Our target is HxsD, a His-Xaa-Ser system protein from Bradyrhizobium, and the sequence we use may represent just one domain of it. The site spans several strands, a stretch of helix and nearby loops, including the N-terminal segment.

Here is the target: MSIGVSGRPAPESDCANQLIEIDTTLHPVSAVQRTCYAVAGMAVFEISREADCLSLRVTPREGQRLDDVLDRLKTSLIDFTLREEIEARTQGLRELIWQTAFAEVRGRGL

Our binder is an antibody Fv, which starts out as: VH: EVQLVESGGGLVQPGGSLRLSCAASGFSFSRYSMSWVRQAPGKGPEWVANIYHDGGETHYVDSVKGRFTISRDNAKNSLYLQMNSLRAEDTAVYYCARLAILFGLFNYWGQGTLVTVSS VL: DIQMTQSPSSLSASVGDRVTVTCRASEFKIYSLNWYQQKPGKAPKVLIYAILLLASGVPSRFSGSGSGTDFTLTISSLQPEDFATYYCQQSSSSPSTFGQGTKLEIK

Predicted complex (target, then binder):
């Protein structure tokens, strides 16, 4: 695609699949899992983990093109990676807001 | 820690050959696609070649097709670039890089090895 | 091939300034765009990938945005260690291509 294609050629048959390495230093395992679940209607995903690398076997379901599955996978993975980054960044702020609101209520009641 | 160490650069005349090596450590080398990326003095980087994690597929920028060969030895955690029929325009620092193929990202780079092609 | 044109070619700024570097693609529909930082004598280091995602360990003062043909890297409050050359890279169309760079100098 963008700088060359790694892995097996995109096949025309329903039995076709592709093995993709995913760098978990870029994408948390949970974001990859969420992505596979969100895209499960288009493909069967098999995940194997080895060190900081995930190997993801993508088998398109009947009537699905591998290229279309991969495009959806990329979009979903960006979304879930960003969501988890935002969730991590805002967790401390959410706790501080609750702590501040709770302390203010205590002060008024006391 | 991820380490990539290039070697084999040097001065060569036009039409000559060089073989670059990259020693990898700190990660499961056989699980990652790898790239060579070069940077001419004062210029931006230029992608040169990719190789899939098992060596099953290779891709080259058009300017080096037929002259350069990327290969890997997963038992030795090593990546190679055989460069033949070298031209002045091949003069650059050559970097070994780990490729995150899903987004075409060069996530880790070695220190580079200088190749100078000059008569 | 898609050409990536960065602007400005160089700029000087003071610590604490908000700095913006732009990158324009010669064709539209770029959705795989990455940003790298390179200090003199060193290899490039990834900052931003997929237009907007921060690489691990990159300070939150860095951000990426854009769509179509126009993309930006922003440093919200410039620090002394941000002196470097910045490159964009598209990976949506083979061959992947880089911009020519923007050199950022700290006053």
């Amino acid at each position: 695609m963008s700088i060359g294609v790694s892995g097996r050629p995109a096949p025309e048959s329903d039995c076709a699949n592709q093995l993709i390495e995913i760098d978990t230093t870029l994408h948390p395992v949970s974001a990859v899992q969420r992505t596979c679940y969100a895209v499960a209607g288009m493909a069967v995903f098999e995940i194997s983990r080895e060190a900081d690398c995930l190997s993801l076997r993508v088998t398109p379901r009947e009537g699905q093109r591998l290229d279309d599955v991969l495009d959806r996978l990329k979009t979903s993975l960006i979304d879930f990676t960003l969501r988890e980054e935002i969730e991590a960044r805002t967790q401390g702020l959410r706790e501080l807001i609750w702590q501040t609101a709770f302390a203010e209520v205590r002060g008024r009641g006391l | 820690e991820v380490q990539l160490v290039e070697s084999g650069g040097g001065l060569v005349q036009p039409g000559g050959s060089l073989r670059l090596s990259c020693a990898a450590s700190g990660f499961s080398f056989s699980r990652y696609s790898m790239s060579w990326v070069r940077q001419a003095p004062g210029k931006g980087p230029e992608w040169v070649a990719n190789i899939y994690h098992d060596g099953g597929e290779t891709h080259y920028v058009d300017s080096v097709k037929g002259r350069f060969t990327i290969s890997r030895d997963n038992a030795k955690n090593s990546l190679y670039l055989q460069m033949n029929s070298l031209r002045a325009e091949d003069t650059a620092v050559y970097y070994c890089a780990r490729l995150a193929i899903l987004f075409g990202l060069f996530n880790y780079w070695g220190q580079g090895t200088l190749v100078t092609v000059s008569s | 091939d898609i050409q990536m044109t960065q602007s400005p070619s160089s700029l000087s700024a003071s610590v604490g300034d908000r700095v913006t570097v732009t990158c324009r693609a010669s064709e539209f529909k770029i959705y795989s765009l990455n940003w790298y930082q390179q200090k003199p004598g060193k290899a490039p280091k990834v900052l931003i990938y997929a237009i907007l995602l921060l690489a691990s360990g990159v300070p939150s003062r860095f951000s990426g945005s854009g769509s179509g043909t126009d993309f930006t890297l922003t440093i919200s409050s410039l620090q002394p260690e941000d002196f470097a050359t910045y490159y964009c890279q598209q990976s949506s169309s083979s061959p992947s291509t880089f911009g020519q760079g923007t050199k950022l100098e700290i006053k």

Every structure and binding outcome we discuss is computed, and none is measured. Numbering runs sequentially along each chain rather than by an antibody scheme. I label antibody residues heavy or light, and all others belong to the target. Each mutant is made from, and compared with, the best design so far, which I call the reference.

We begin with light I30K in CDR-L1, where the isoleucine has no lasting contact with the target. When introduced into this binder, the mutation improves predicted binding, so we keep it. The lysine makes no lasting contact either. Heavy Tyr52 moves from target Gly7 to Arg8, but the contacts do not really explain the gain.

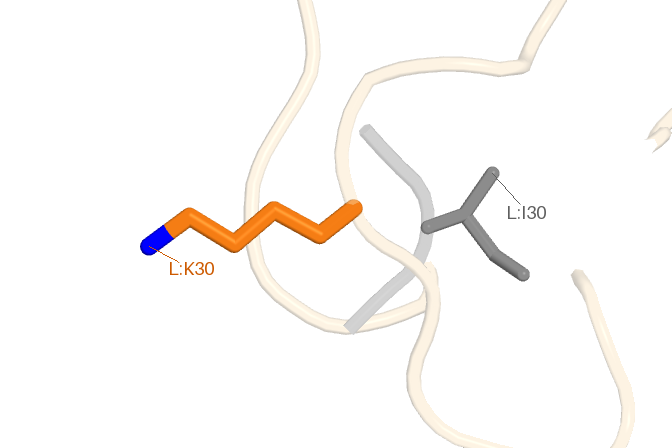
Light I30K, with the old side chain gray and the new one orange; target residues, blue in close-ups, are too distant to appear here. Here and below, any dashes link polar atoms that lie close in one sampled model; the text counts only contacts that most of the models share.

Next come heavy Y32W in CDR-H1 and heavy N107H in CDR-H3. The tyrosine lies against target Asp23, Asp52 and Cys53, hydrogen bonding to Asp52, while the asparagine bonds to Asp23 and touches Leu26. Looking at this pair, the predicted binding verdict is favorable, and both join the reference. The tryptophan covers Glu21, Ile22, Asp23 and Cys53, and the histidine keeps the asparagine's partners. A broader ring over the strand plausibly helps, though we cannot separate the mutations.

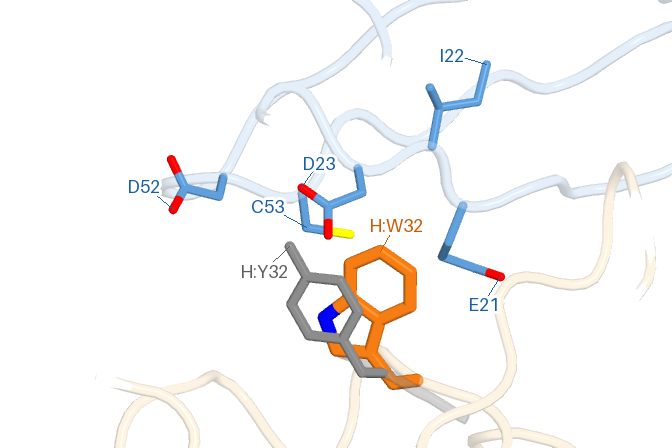
Heavy Y32W with target Glu21, Ile22, Asp23, Asp52 and Cys53.

Now take light Y31T and light L53I. The CDR-L1 tyrosine has no regular partner, and the CDR-L2 leucine rests on the target helix at Ile78 and Leu82. This mutant underperforms the reference in predicted binding, and we leave it. The isoleucine keeps Ile78 but trades Leu82 for Thr81. Its different branching may suit the helix less well, or losing the tyrosine may matter.

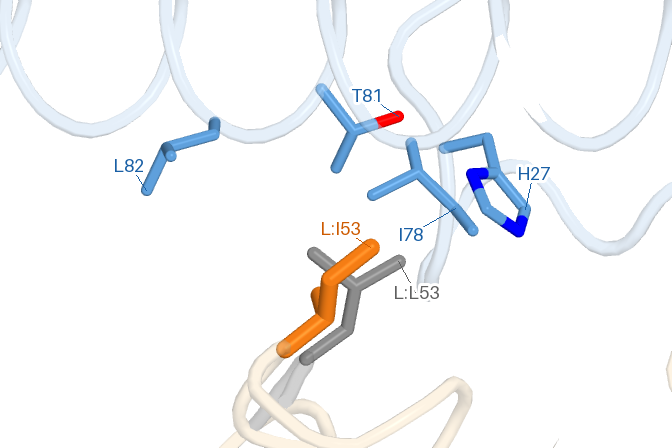
Light L53I with target His27, Ile78, Thr81 and Leu82.

Heavy L105M comes with light S94D. The CDR-H3 leucine grazes target Leu26, and the CDR-L3 serine hydrogen bonds to the backbone of Ser6 and Gly7. The short version: better predicted binding, and a new reference. Yet the methionine also just grazes Leu26, the aspartate only brushes Gly4 and Ser6, and hydrogen bonds disappear here and elsewhere. The contacts leave this result unexplained.

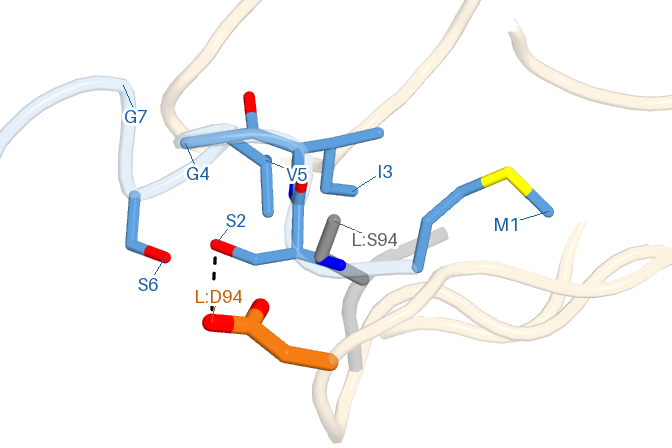
Light S94D with target Met1 through Gly7.

Consider heavy E57H and heavy G104L. The CDR-H2 glutamate forms a salt bridge with target Arg8, and the CDR-H3 glycine skims Ile3 and Val5. This mutant is expected to bind less tightly than the reference, so neither mutation stays. The leucine reaches Gly4, Val5 and Ser6, but the histidine finds no partner. The cost could come from the lost charge pair or from replacing a flexible glycine with so large a residue.

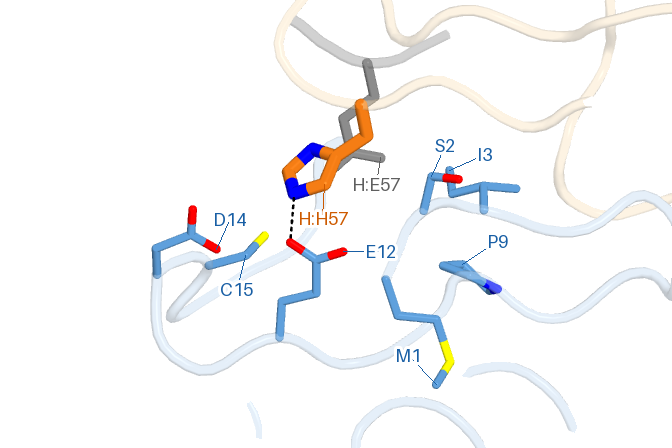
Heavy E57H with target residues including Pro9, Glu12 and Asp14.

We turn to heavy S30R in CDR-H1 and heavy H53S in CDR-H2. The serine has no consistent contact, and the histidine leans on target Leu19. Compared with the reference, the pair is predicted to enhance affinity, and we adopt both. Heavy Arg30 forms a salt bridge with Glu50, and heavy Ser53 hydrogen bonds to Glu21. Each offers an acidic side chain a suitable partner, so either could account for the gain.

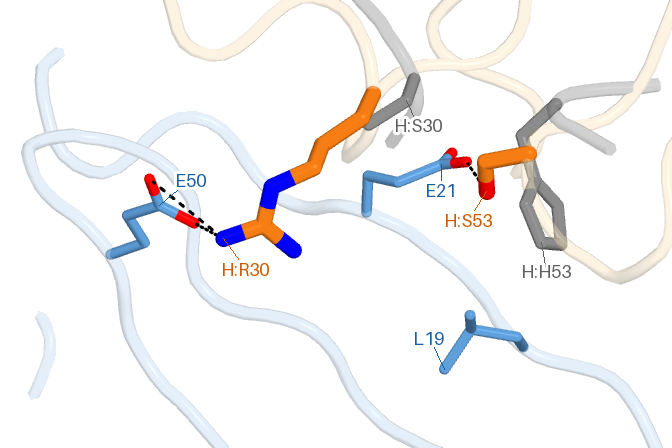
Heavy H53S and heavy S30R with target Leu19, Glu21 and Glu50.

Our next mutant carries heavy L102S and light L52A. The CDR-H3 leucine sits between strand and helix, against target Ile20, Leu73 and Lys74, and the CDR-L2 leucine meets Leu82. Introduced together, these mutations severely impair predicted binding, and the reference stands. The serine turns to hydrogen bond with His27, and the alanine loses touch with the target. A polar bond probably cannot repay so much lost hydrophobic contact.

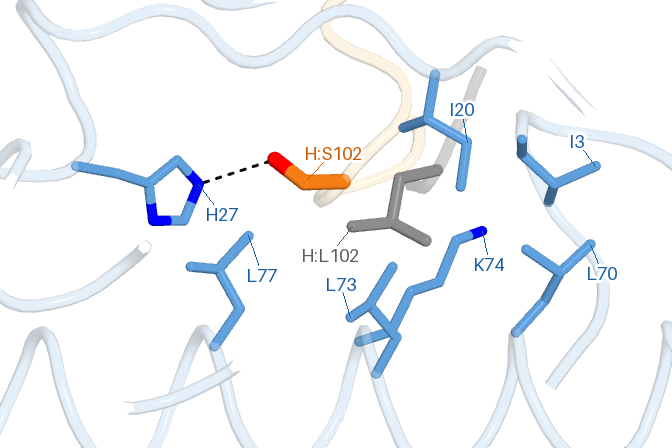
Heavy L102S with target residues including Ile20, His27, Leu73 and Lys74.

Heavy S28T changes a CDR-H1 serine that hydrogen bonds to target Glu50. Here the computed binding verdict is neutral, so we keep serine. The threonine touches Glu50 without that bond, which may be dispensable because neighboring heavy-chain arginines also engage the glutamate.

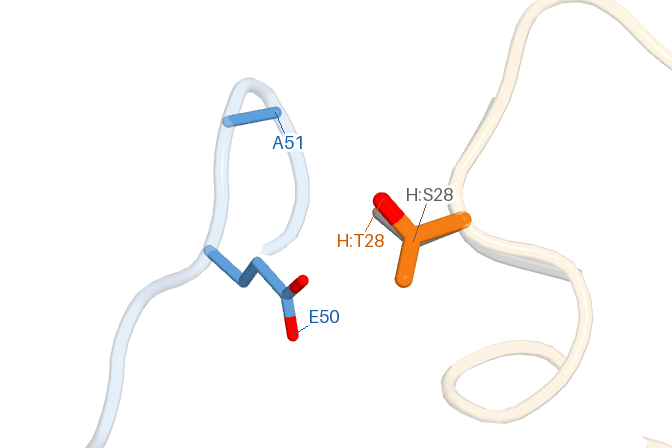
Heavy S28T with target Glu50 and Ala51.

What about heavy R30K with heavy F103V? The arginine pairs with target Glu50, and the CDR-H3 phenylalanine nestles among His27, Lys74, Leu77 and Ile78. The binder carrying both falls short of the reference in modelled binding and is set aside. The antibody shifts on the target, the valine retains only Ile78, and the lysine makes no salt bridge despite its charge. Either loss could be responsible.

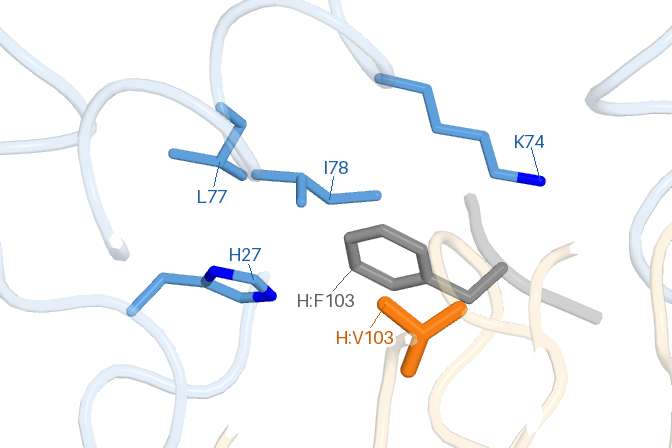
Heavy F103V with target His27, Lys74, Leu77 and Ile78.

Heavy F103S changes the same ring, now alongside light Y49R. That framework tyrosine lies on target Leu26 and His27 and hydrogen bonds to the histidine. In short, predicted binding is worse, and we keep neither. The antibody again settles differently, with the serine merely brushing His27, while the arginine holds Leu26 and bonds to its backbone but gives up His27. This patch seems to prefer aromatic partners.

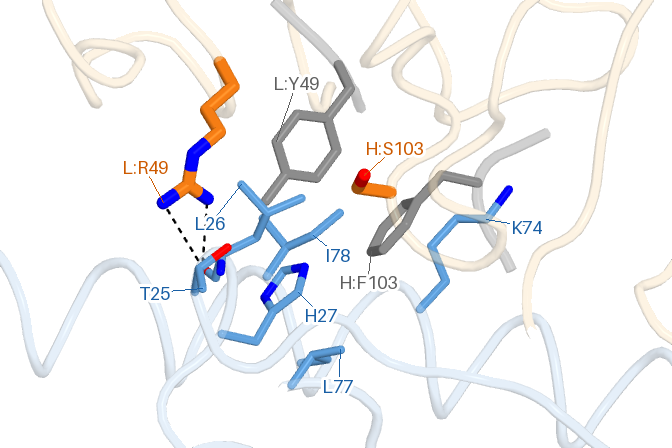
Heavy F103S and light Y49R with target residues including Leu26, His27, Lys74 and Ile78.

Now we have heavy D54E and light P95Q. The CDR-H2 aspartate touches target Leu19 and forms a salt bridge with Arg57, while the CDR-L3 proline has no stable contact. This mutant is expected to bind about as well as the reference, which we retain. The glutamate keeps both partners and the glutamine gains none, suggesting that either acid can serve Arg57.

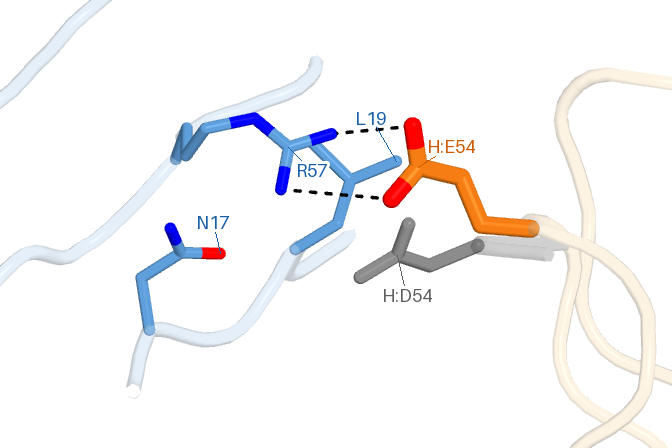
Heavy D54E with target Asn17, Leu19 and Arg57.

Heavy H107R is paired with light Y49A. The histidine rests against target Asp23 and Leu26, and the tyrosine against Leu26 and His27. Relative to the reference, the pair is predicted to reduce affinity sharply, and we drop it. The arginine gains a salt bridge to Asp23 and a hydrogen bond to Thr25 but leaves Leu26, which the alanine scarcely reaches. Uncovering this loop probably outweighs the new polar interactions.

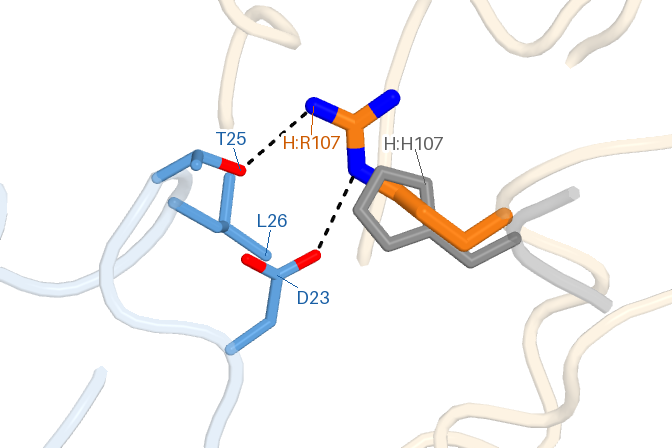
Heavy H107R with target Asp23, Thr25 and Leu26.

Light L33V alters a CDR-L1 leucine with no sustained target contact. In this binder, the mutation has essentially no effect on predicted binding, and leucine stays. The valine makes no contact either, so presumably this modest trimming is tolerated.

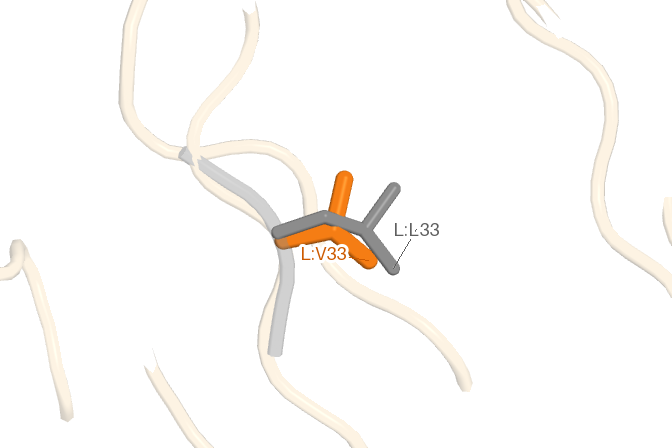
Light L33V, with no target residue near enough to draw.

Light S92H, in CDR-L3, replaces a serine that brushes target Met1 and Ser2. The modelled binding verdict is neutral, leaving the reference unchanged. The histidine skims Gly4 and Arg8 instead, apparently an even exchange of glancing contacts.

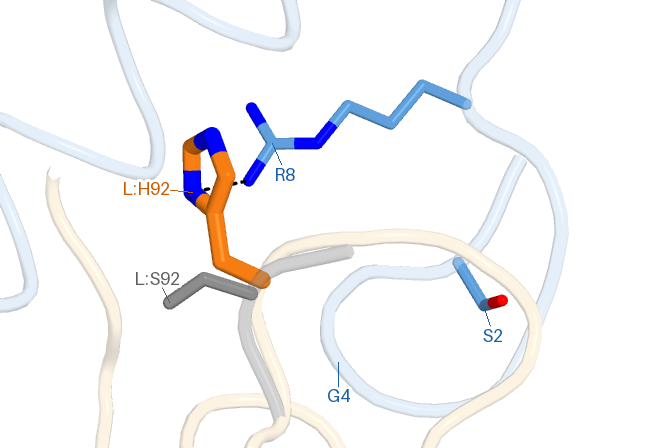
Light S92H with target Ser2, Gly4 and Arg8.

Light I51A, in CDR-L2, shortens an isoleucine with no regular target partner. The binder carrying it outperforms the reference in predicted binding and takes its place. The alanine has no partner either, but CDR-L1 now engages the helix: light Lys29 forms a salt bridge with Asp71, light Tyr31 meets Ile78, and light Ser32 hydrogen bonds to Lys74. Some contacts elsewhere are lost, but removing bulk may let this neighboring loop settle more closely.

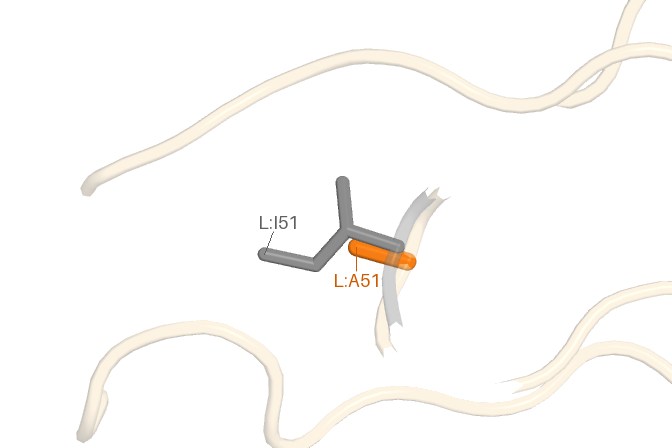
Light I51A, with no target residue close enough to show.

Heavy G104V changes the CDR-H3 glycine that now grazes target Val5. We expect this mutant to bind about as well as the reference, so glycine remains. The valine makes no lasting contact, which suggests that it is accommodated but adds nothing.

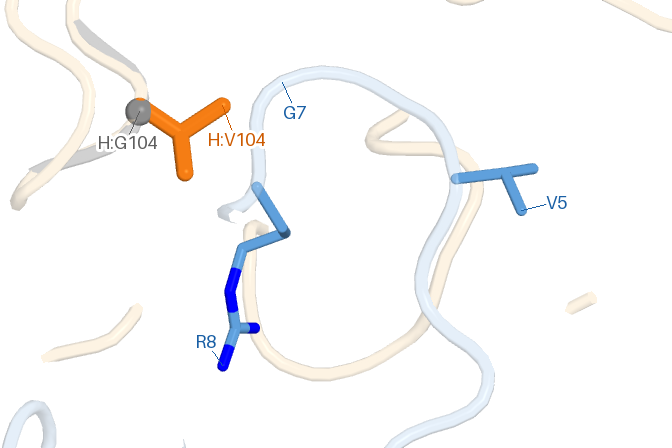
Heavy G104V with target Val5, Gly7 and Arg8.

Take heavy L102F with light Y49S. The leucine currently touches target Ile20 and Lys74, and the tyrosine still covers Leu26 and His27. Compared with the reference, these mutations are predicted to reduce affinity greatly, and neither is kept. The phenylalanine actually extends to Leu70 and Leu73, but the serine loses the target, and the light-chain links to Asp71 and Lys74 break. The missing tyrosine is a plausible cause, although the larger ring could also disturb the fit.

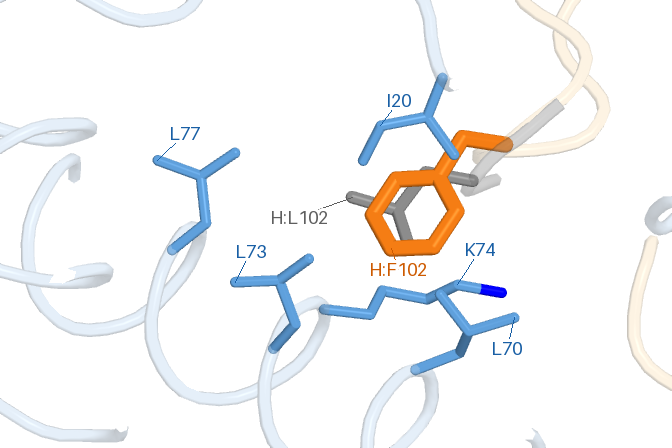
Heavy L102F with target Ile20, Leu70, Leu73, Lys74 and Leu77.

Light D94R reverses the charge of an aspartate that loosely touches the target's N-terminal segment between Ser2 and Arg8. The short version: no real change in predicted binding, so aspartate stays. The antibody repositions and the arginine finds no stable partner, suggesting that charge here matters little.

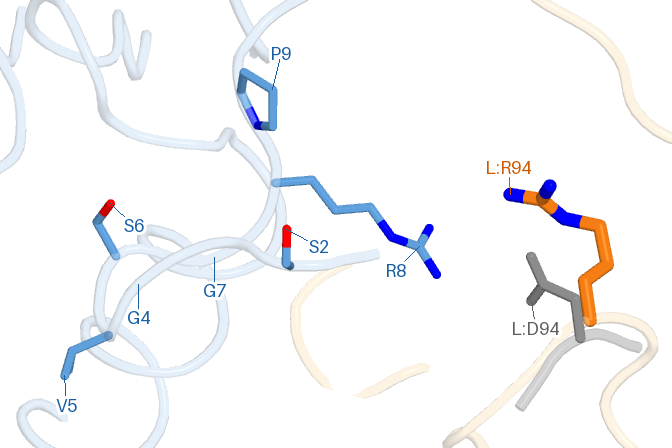
Light D94R with target Ser2 and Gly4 through Pro9.

The best design overall is therefore the reference that emerges with light I51A. It also carries light I30K and S94D and heavy S30R, Y32W, H53S, L105M and N107H. It is predicted to bind far better than the starting antibody, and its interface is modelled with confidence.

Here is its sequence: VH: EVQLVESGGGLVQPGGSLRLSCAASGFSFRRWSMSWVRQAPGKGPEWVANIYSDGGETHYVDSVKGRFTISRDNAKNSLYLQMNSLRAEDTAVYYCARLAILFGMFHYWGQGTLVTVSS VL: DIQMTQSPSSLSASVGDRVTVTCRASEFKKYSLNWYQQKPGKAPKVLIYAALLLASGVPSRFSGSGSGTDFTLTISSLQPEDFATYYCQQSSSDPSTFGQGTKLEIK

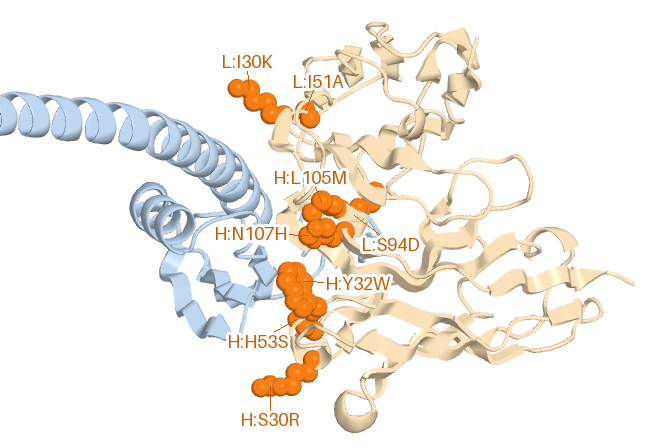
The final complex, with the target pale blue, the binder pale orange and side chains that differ from the start as orange spheres.

So what does this target want? Around the strands, the predictions favor complementary charges and hydrogen bonds: arginines at heavy 30 and 31 for target Glu50, heavy Arg98 for Asp23, serines at heavy 33 and 53 for Glu21, and either acid at heavy 54 for Arg57. A broad aromatic ring at heavy 32 lies among them.

Toward the helix and the target's Leu26 and His27 loop, they favor hydrophobic coverage, with leucines at heavy 102 and light 52 and 53, and aromatic rings at heavy 103 and light 49. Most of these preferences come from paired mutations, so individual contributions remain uncertain. Alanine at light 51 and lysine at light 30 each help on their own, apparently indirectly, while the loose CDR-L3 contacts with the N-terminal segment tolerate change. Above all, the predictions favor keeping that hydrophobic and aromatic coverage intact, and avoiding small or charged replacements there even when a new hydrogen bond or salt bridge comes in exchange.